# Changing a minibinder's side chains against SUMO

The target is the small ubiquitin-related modifier (SUMO) from Chlamydomonadales.

Target sequence: MADVKAEAKAEVINITIKTSDGEVAFKIKKSTKMSKVFAAYAQKKGVPEGHYRFVLDGARIGNDVTAAEIGLEDGDSIDAYVEQLGG

Starting binder: NREREERERRRLLEEFLDRAIPLLDKAGADNVIIIDPKGAVFIFFWLNGRTYVFVLDYSGGLTEEIVERQLRIFERRVRRAAQ

In silico complex, binder last:
């Protein structure tokens, strides 16, 4: 629906990933795969991939989807939870 | 005062990104992800089948001179990655 110009540049959206550690802001393109976003977050935190699970609007986000496919918009927040280890 | 200092830092970070992102676009990088947890900016990009991470540490402060130096380093990294 958006104009070509919107896809080319306005594709960059600002999102936030929220965890118990606080909030981290991301700039991503709507064409970015969420698995890459999650991998970048894990690397920044110094933990293995799979350490966190990510939730948007109460639903767990899969790895094989783009930001556009899950309807992410500028200003949206994703919740991140540490996968439980029994603690 | 703190708000003024944070606003100046944000402006310099934006200047860095406004000049860095076009270099990635020109090189054909994919899956560009920028993270700005306070103290550092992380830029992830995929180019020629590999993932790269560039870090601009500004925890010790940020000046125009640092931005220019970091842009030169970033450009060199992207150029090498594109080869």
């Amino acid at each position: 629906m958006a104009d070509v110009k919107a896809e080319a540049k306005a594709e960059v959206i600002n999102i936030t990933i929220k965890t118990s550690d606080g909030e981290v802001a991301f700039k991503i393109k709507k064409s970015t795969k969420m698995s890459k976003v999650f991998a970048a977050y894990a690397q920044k935190k110094g933990v293995p991939e799979g350490h966190y699970r990510f939730v948007l609007d109460g639903a767990r986000i899969g790895n094989d989807v783009t930001a556009a496919e899950i309807g992410l918009e500028d200003g949206d927040s994703i919740d991140a939870y540490v996968e439980q280890l029994g603690g | 005062n703190r708000e003024r200092e944070e606003r100046e830092r944000r402006r310099l970070l934006e200047e860095f990104l406004d000049r860095a992102i076009p270099l990635l676009d020109k090189a054909g990088a994919d899956n560009v992800i920028i993270i700005d947890p306070k103290g550092a900016v992380f830029i992830f990009f995929w180019l020629n089948g590999r993932t790269y991470v560039f870090v601009l540490d500004y925890s010790g402060g940020l000046t125009e001179e640092i931005v220019e130096r970091q842009l030169r380093i970033f450009e060199r990294r992207v150029r090498r990655a594109a080869q």

All structures and binding outcomes here are computed estimates, and none has been measured.

## Step 1: V32K

V32, on the binder's first strand, only grazes target K27, I28, K29 and T32. According to the prediction, the V32K variant binds worse than the starting design, which remains the running best. No reliable pose emerges. Losing strand-friendly valine may hurt, as may adding positive charge beside target lysines.

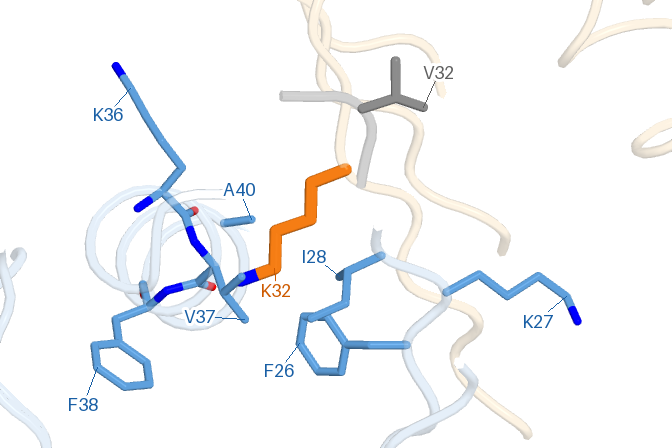
V32K overlaid on the earlier pose near target F26, K27 and I28, with the old side chain gray, the new one orange and target residues blue. Each close-up shows one of several predicted models, with close polar atoms joined by dashes; some don't hold up in repeat predictions, and the text doesn't count them.

## Step 2: V32A, I33K, I35W

Beside the lightly engaged V32, binder I33 nestles among target F26, I28, T32, K36, V37 and A40, where a strand meets a helix. Binder I35 rests against target F26 and A40. With all three swaps, the modelled complex seems more loosely bound. Its pose is uncertain. Charge or bulk in this largely nonpolar groove could be responsible, but the swaps cannot be separated.

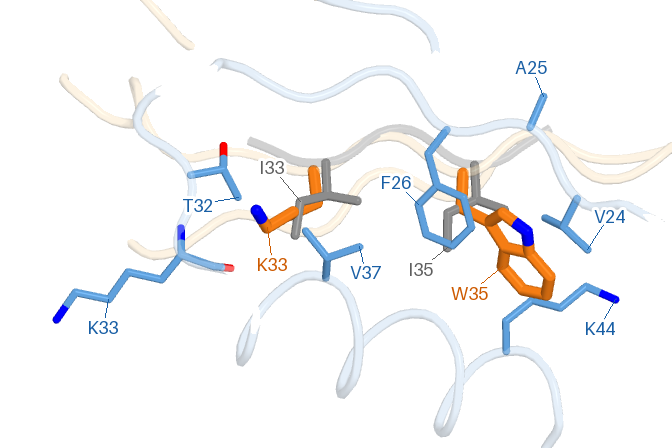
I33K and I35W overlaid on the earlier pose near target V24, F26 and V37.

## Step 3: I33E

This swap changes only the isoleucine seated by target F26, I28 and V37. For I33E, predicted binding is lower. The variant cannot be placed with confidence. Burying a carboxylate among hydrophobic side chains is probably too costly, even with target K36 nearby.

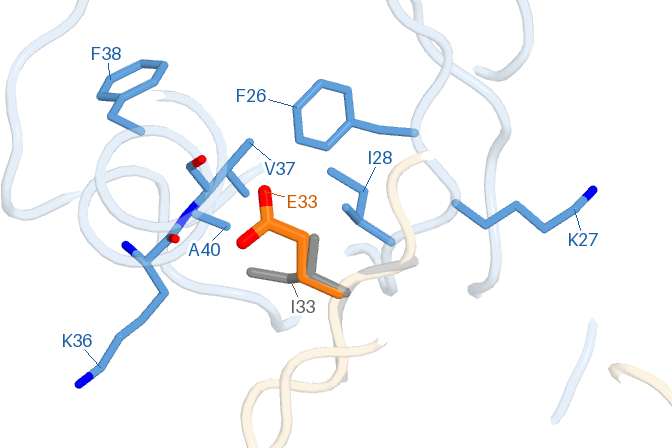
I33E overlaid on the earlier pose near target F26, I28, V37 and A40.

## Step 4: D25H

D25, on the binder's first helix, forms a salt bridge with target K29. D25H is predicted to make a poorer binder than the running best. No dependable pose remains. Mostly neutral histidine cannot replace the negative charge, so the bridge may help position the binder.

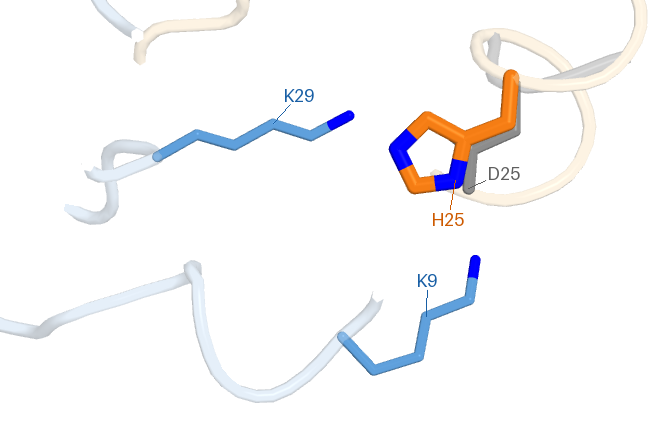
D25H overlaid on the earlier pose near target K9 and K29.

## Step 5: N1S, P37E, E75R

Binder N1 and E75 have no lasting target contacts, while P37, in the loop after the first strand, leans on target K44. According to the prediction, this variant binds better, and all three swaps enter the running best. Binder E37 touches target V24 and forms a salt bridge with K44, while S1 and R75 stay disengaged. The bridge is a plausible cause, though this step does not isolate it.

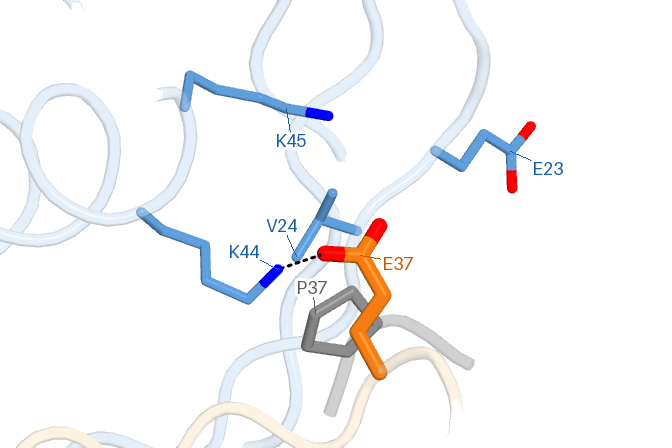
P37E with target V24, K44 and K45.

## Step 6: I35M

Binder I35 now lies against target F26 and K44. With I35M, the modelled complex seems about as tightly bound, and the swap is not kept. Methionine retains those contacts and reaches target V24, while binder D36 gains a backbone hydrogen bond with target A25. A flexible hydrophobic chain apparently serves here, but the extra contacts bring no clear benefit.

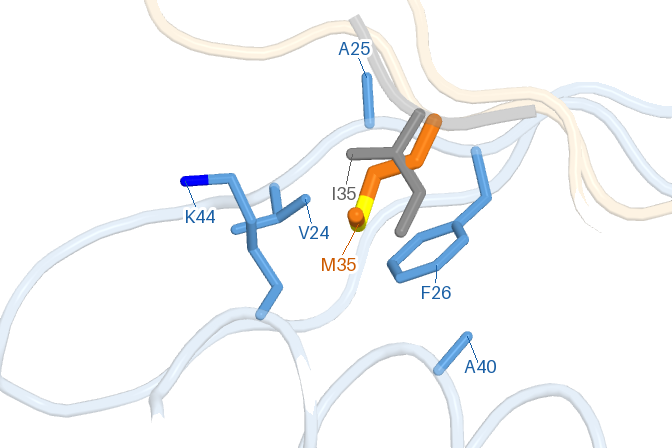
I35M with target V24, F26 and K44.

## Step 7: I33V

This swap trims one carbon from the binder isoleucine lying between target F26 and the helix. For I33V, predicted binding is higher, giving a new running best. Valine keeps target F26, I28, V37 and A40 but releases T32 and K36. Binder A29, D30 and V32 gain hydrogen bonds with target K29, S31 and K29, respectively. The smaller, still hydrophobic side chain may let the strand settle closer.

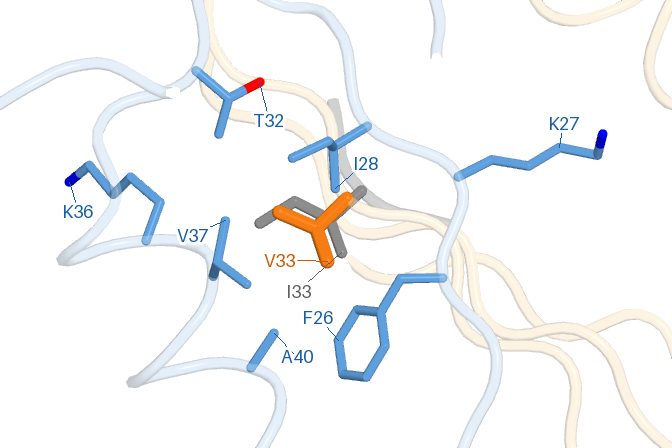
I33V with target F26, I28, V37 and A40.

## Step 8: E37L

In the running best, binder E37 forms salt bridges with target K44 and K45. E37L likely makes a poorer binder, by the prediction, so glutamate stays. Leucine touches target K44 but cannot pair with its charge, suggesting that the acid matters at this end of the helix.

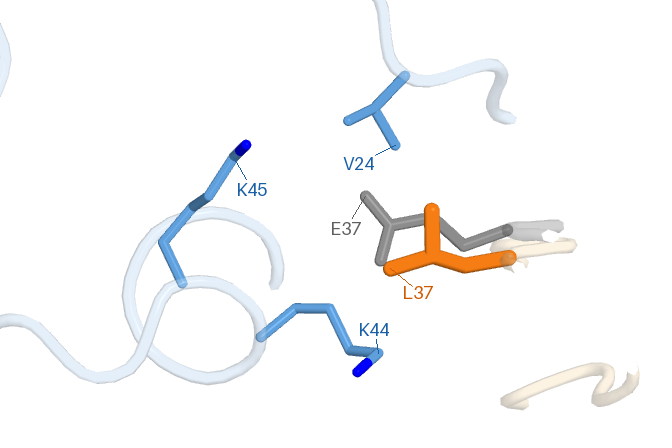
E37L with target V24, K44 and K45.

## Step 9: D30P

Binder D30, at the start of the first strand, hydrogen-bonds through its backbone to target S31. According to the prediction, the D30P variant binds much like the running best, which stands. Proline merely brushes target K29, S31 and T32, and the backbone bond between binder V32 and target K29 also disappears. These peripheral bonds seem dispensable.

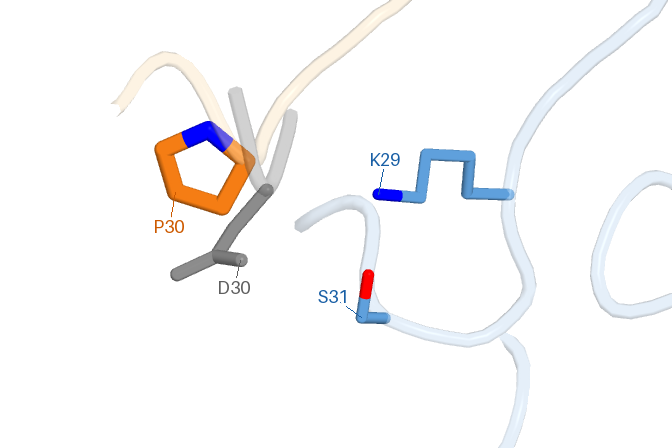
D30P with target K29 and S31.

## Step 10: I35V

Binder I35 currently contacts target F26, A40 and K44. With I35V, the modelled complex seems more loosely bound, and isoleucine is retained. Valine keeps target F26 and K44 but loses A40. Since methionine was tolerated, this spot probably needs more hydrophobic bulk than valine supplies.

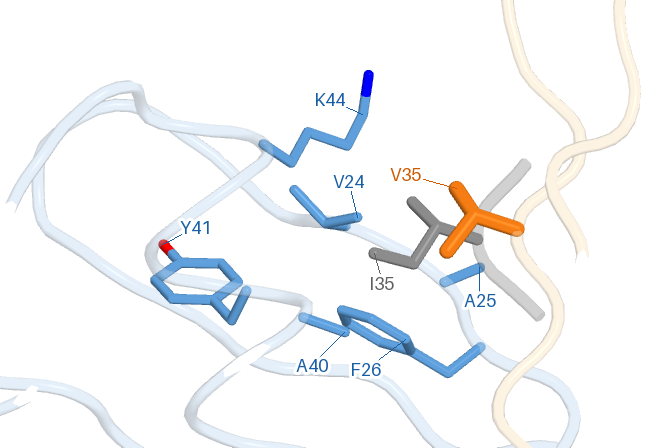
I35V with target F26, A40 and K44.

## Step 11: W46Y

W46, on the binder's second strand, lies against target K36. For W46Y, predicted binding is lower, and the swap is dropped. Tyrosine still meets that lysine, but the hydrogen bonds gained in step 7 vanish. The larger ring may cover the lysine's hydrocarbon stem better, though the contacts do not settle the cause.

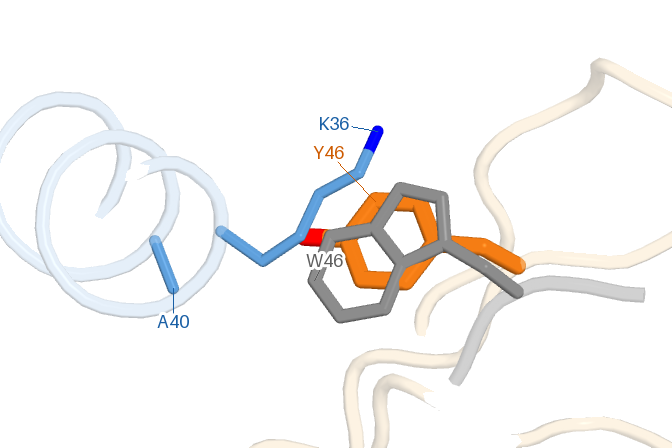
W46Y with target K36 and A40.

## Step 12: L17D, V32D, E37R

L17, on the binder's first helix, touches target K27. Binder V32 meets target K29 and T32, and binder E37 pairs with target K44 and K45. Together, these swaps are predicted to make a far poorer binder, and none is kept.

Binder D17 and D32 form salt bridges with target K27 and K29, respectively. Binder R37 reaches target V24 and the backbone of E23, but puts positive charge beside K44 and K45. Binder D30 loses its bond to target S31. Repulsion and lost hydrophobic contact may outweigh the new bridges, with each swap's share unknown.

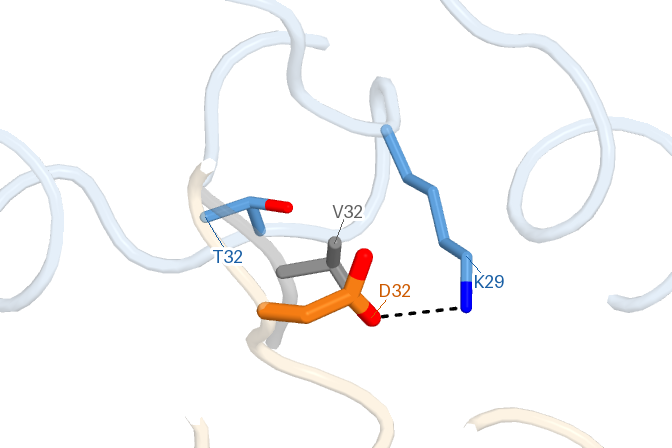
V32D with target K29 and T32.

## Step 13: N31H

N31, on the binder's first strand, touches target T32 and K36 and hydrogen-bonds to the backbone of K33. According to the prediction, the N31H variant binds about as well as the running best, which is unchanged. Histidine preserves these interactions and adds contact with target K33. The hydrogen bonds from step 7 disappear without evident cost, so their loss alone probably does not explain W46Y.

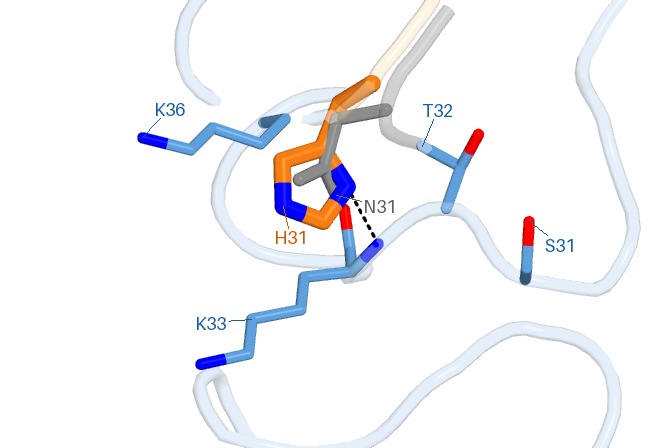
N31H with target T32, K33 and K36.

## Step 14: E37K

This swap reverses the charge of the binder glutamate paired with target K44 and K45. With E37K, the modelled complex seems more loosely bound, so E37 stays. Lysine hardly reaches target K44 and makes neither bridge. As with leucine, lost charge pairing is the likely explanation.

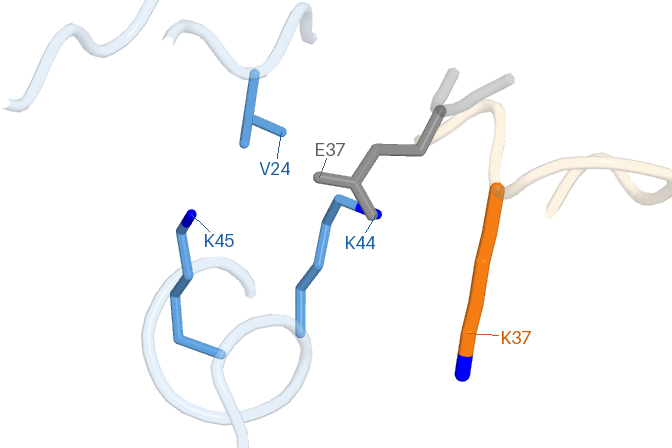
E37K with target V24, K44 and K45.

## Step 15: I21Y, I34E, E37W

I21, on the binder's first helix, touches target V12. Binder I34 lies against target K27 and pairs with its backbone, while binder E37 bridges to target K44 and K45. For this combination, predicted binding is far lower, and it is discarded.

Binder Y21 finds no stable contact, E34 keeps the interactions with target K27, and W37 rests on target K44 without a bridge. Binder L17, A29 and D30 also lose contacts. Removing the acid at 37 probably contributes, but the other swaps may too.

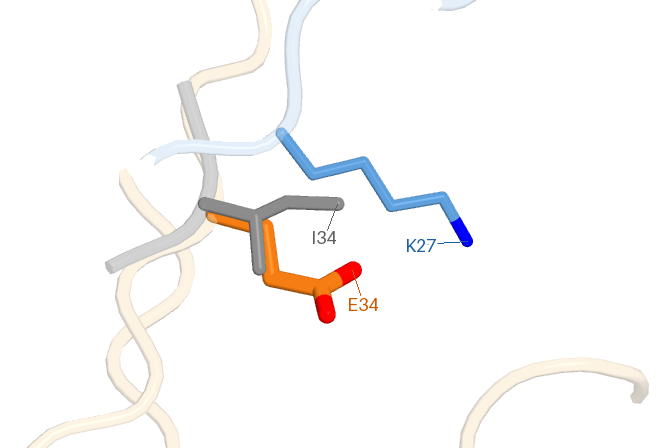
I34E with target K27.

## Step 16: E14L, A29G, D30E

E14, on the binder's first helix, forms a salt bridge with target K27. Binder A29 and D30 hydrogen-bond through their backbones to target K29 and S31. The trio is predicted to make a poorer binder and is not carried forward.

The pose shifts. Binder L14 and G29 have no lasting contacts, E30 bridges to target K36, and binder V32 moves against target F26, I28 and K36. Binder L17 and N31 lose contacts as well. The lost bridge or glycine's flexibility could contribute, but neither is isolated.

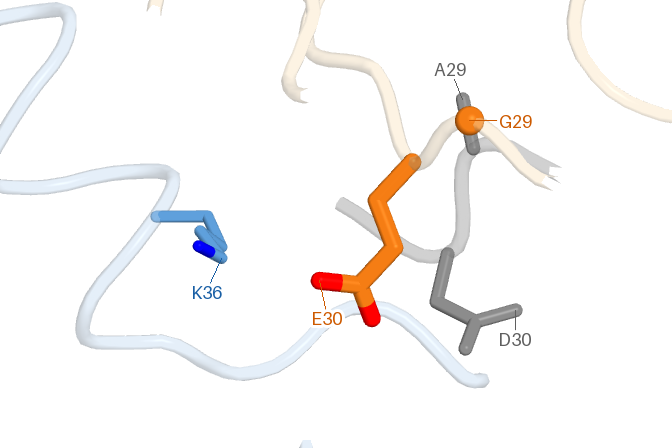
D30E and A29G near target K36, with the old binder overlaid on the new pose.

## Step 17: N31W

Binder N31 still sits by target T32, K33 and K36. According to the prediction, the N31W variant binds far better, and it becomes the running best.

The pose shifts, and tryptophan lies across target V12, K27, I28 and K29. The binder strand slides by one residue: V32 takes over the pocket at target F26 and I28, V33 pairs with target K27, and D30 meets target K36. Binder L17 and A29 disengage, and D30 leaves target S31. The broad ring probably anchors this alignment by covering valine and the lysine stems. V32 also entered the pocket in step 16, so that move alone seems insufficient.

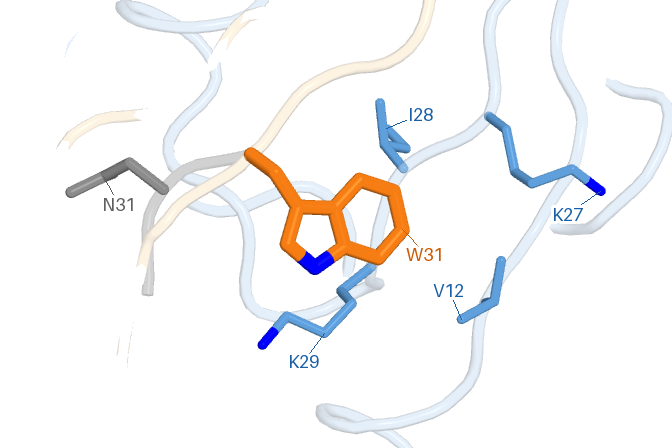
N31W with target V12, K27, I28 and K29, with the old binder overlaid on the new pose.

## Step 18: W31Y

Binder W31 spans target V12, K27, I28 and K29. With W31Y, the modelled complex seems more loosely bound, so tryptophan stays. Tyrosine keeps target V12 and K29 but loses K27 and I28. Binder L17 regains target K27 and binder D30 forms a salt bridge with target K36, apparently without making up for the smaller ring.

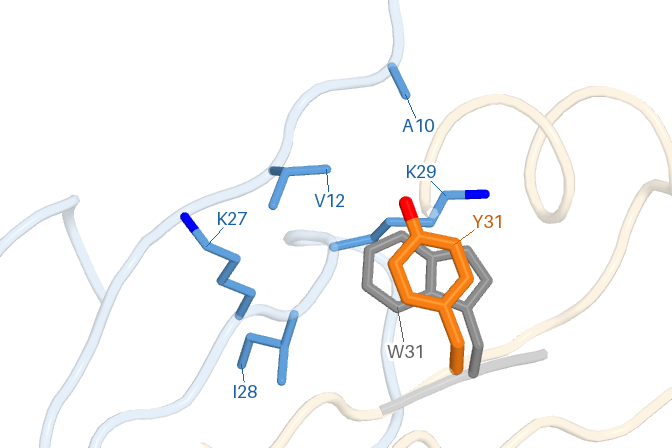
W31Y with target V12, K27, I28 and K29.

## The resulting design

The overall best comes from step 17 and carries N1S, N31W, I33V, P37E and E75R. It is predicted to bind far better than the starting design, with a confidently modelled interface.

Final binder: SREREERERRRLLEEFLDRAIPLLDKAGADWVVIIDEKGAVFIFFWLNGRTYVFVLDYSGGLTEEIVERQLRIFRRRVRRAAQ

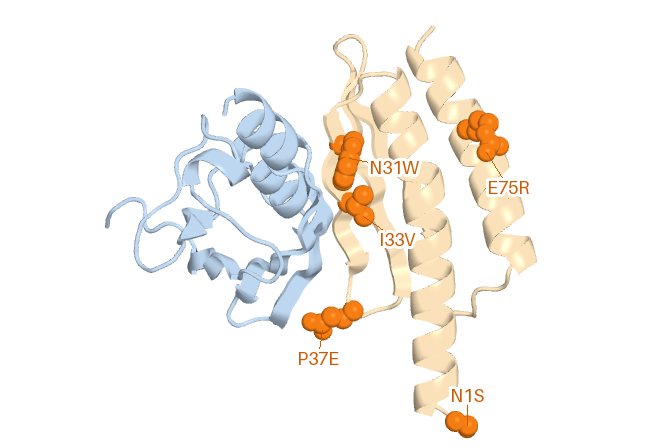
The whole final complex, with the target pale blue, the binder pale orange and side chains that differ from the start as orange spheres.

## What this target wants

The predictions favor a binder strand paired along the target's strand, with hydrophobic side chains filling the groove beside the helix. In the final pose, binder V33 and I35 make backbone bonds with target K27 and A25. Binder V32 fills the pocket of target F26, I28, V37 and A40, and I34 covers target F26, A40 and K44. Before the strand slid, valine did best in that pocket, while the next groove site preferred isoleucine or methionine to valine.

They also favor a broad aromatic at binder position 31, where tryptophan outperforms asparagine, histidine and tyrosine. Binder F42, F44 and W46 cover the target helix at K44, A40/Q43 and K36, respectively.

Acids suit the lysine-rich rim: binder E14, D25 and D36 pair with target K27, K29 and K44. In the earlier alignment, E37 served target K44 and every variant replacing it fared worse, so the useful position for an acid appears to depend on the pose.

The predictions argue against charge in the hydrophobic pocket, positive side chains facing target lysines, removing the acid at 25, and shrinking either tryptophan to tyrosine. Extra salt bridges or peripheral hydrogen bonds do not by themselves ensure stronger predicted binding.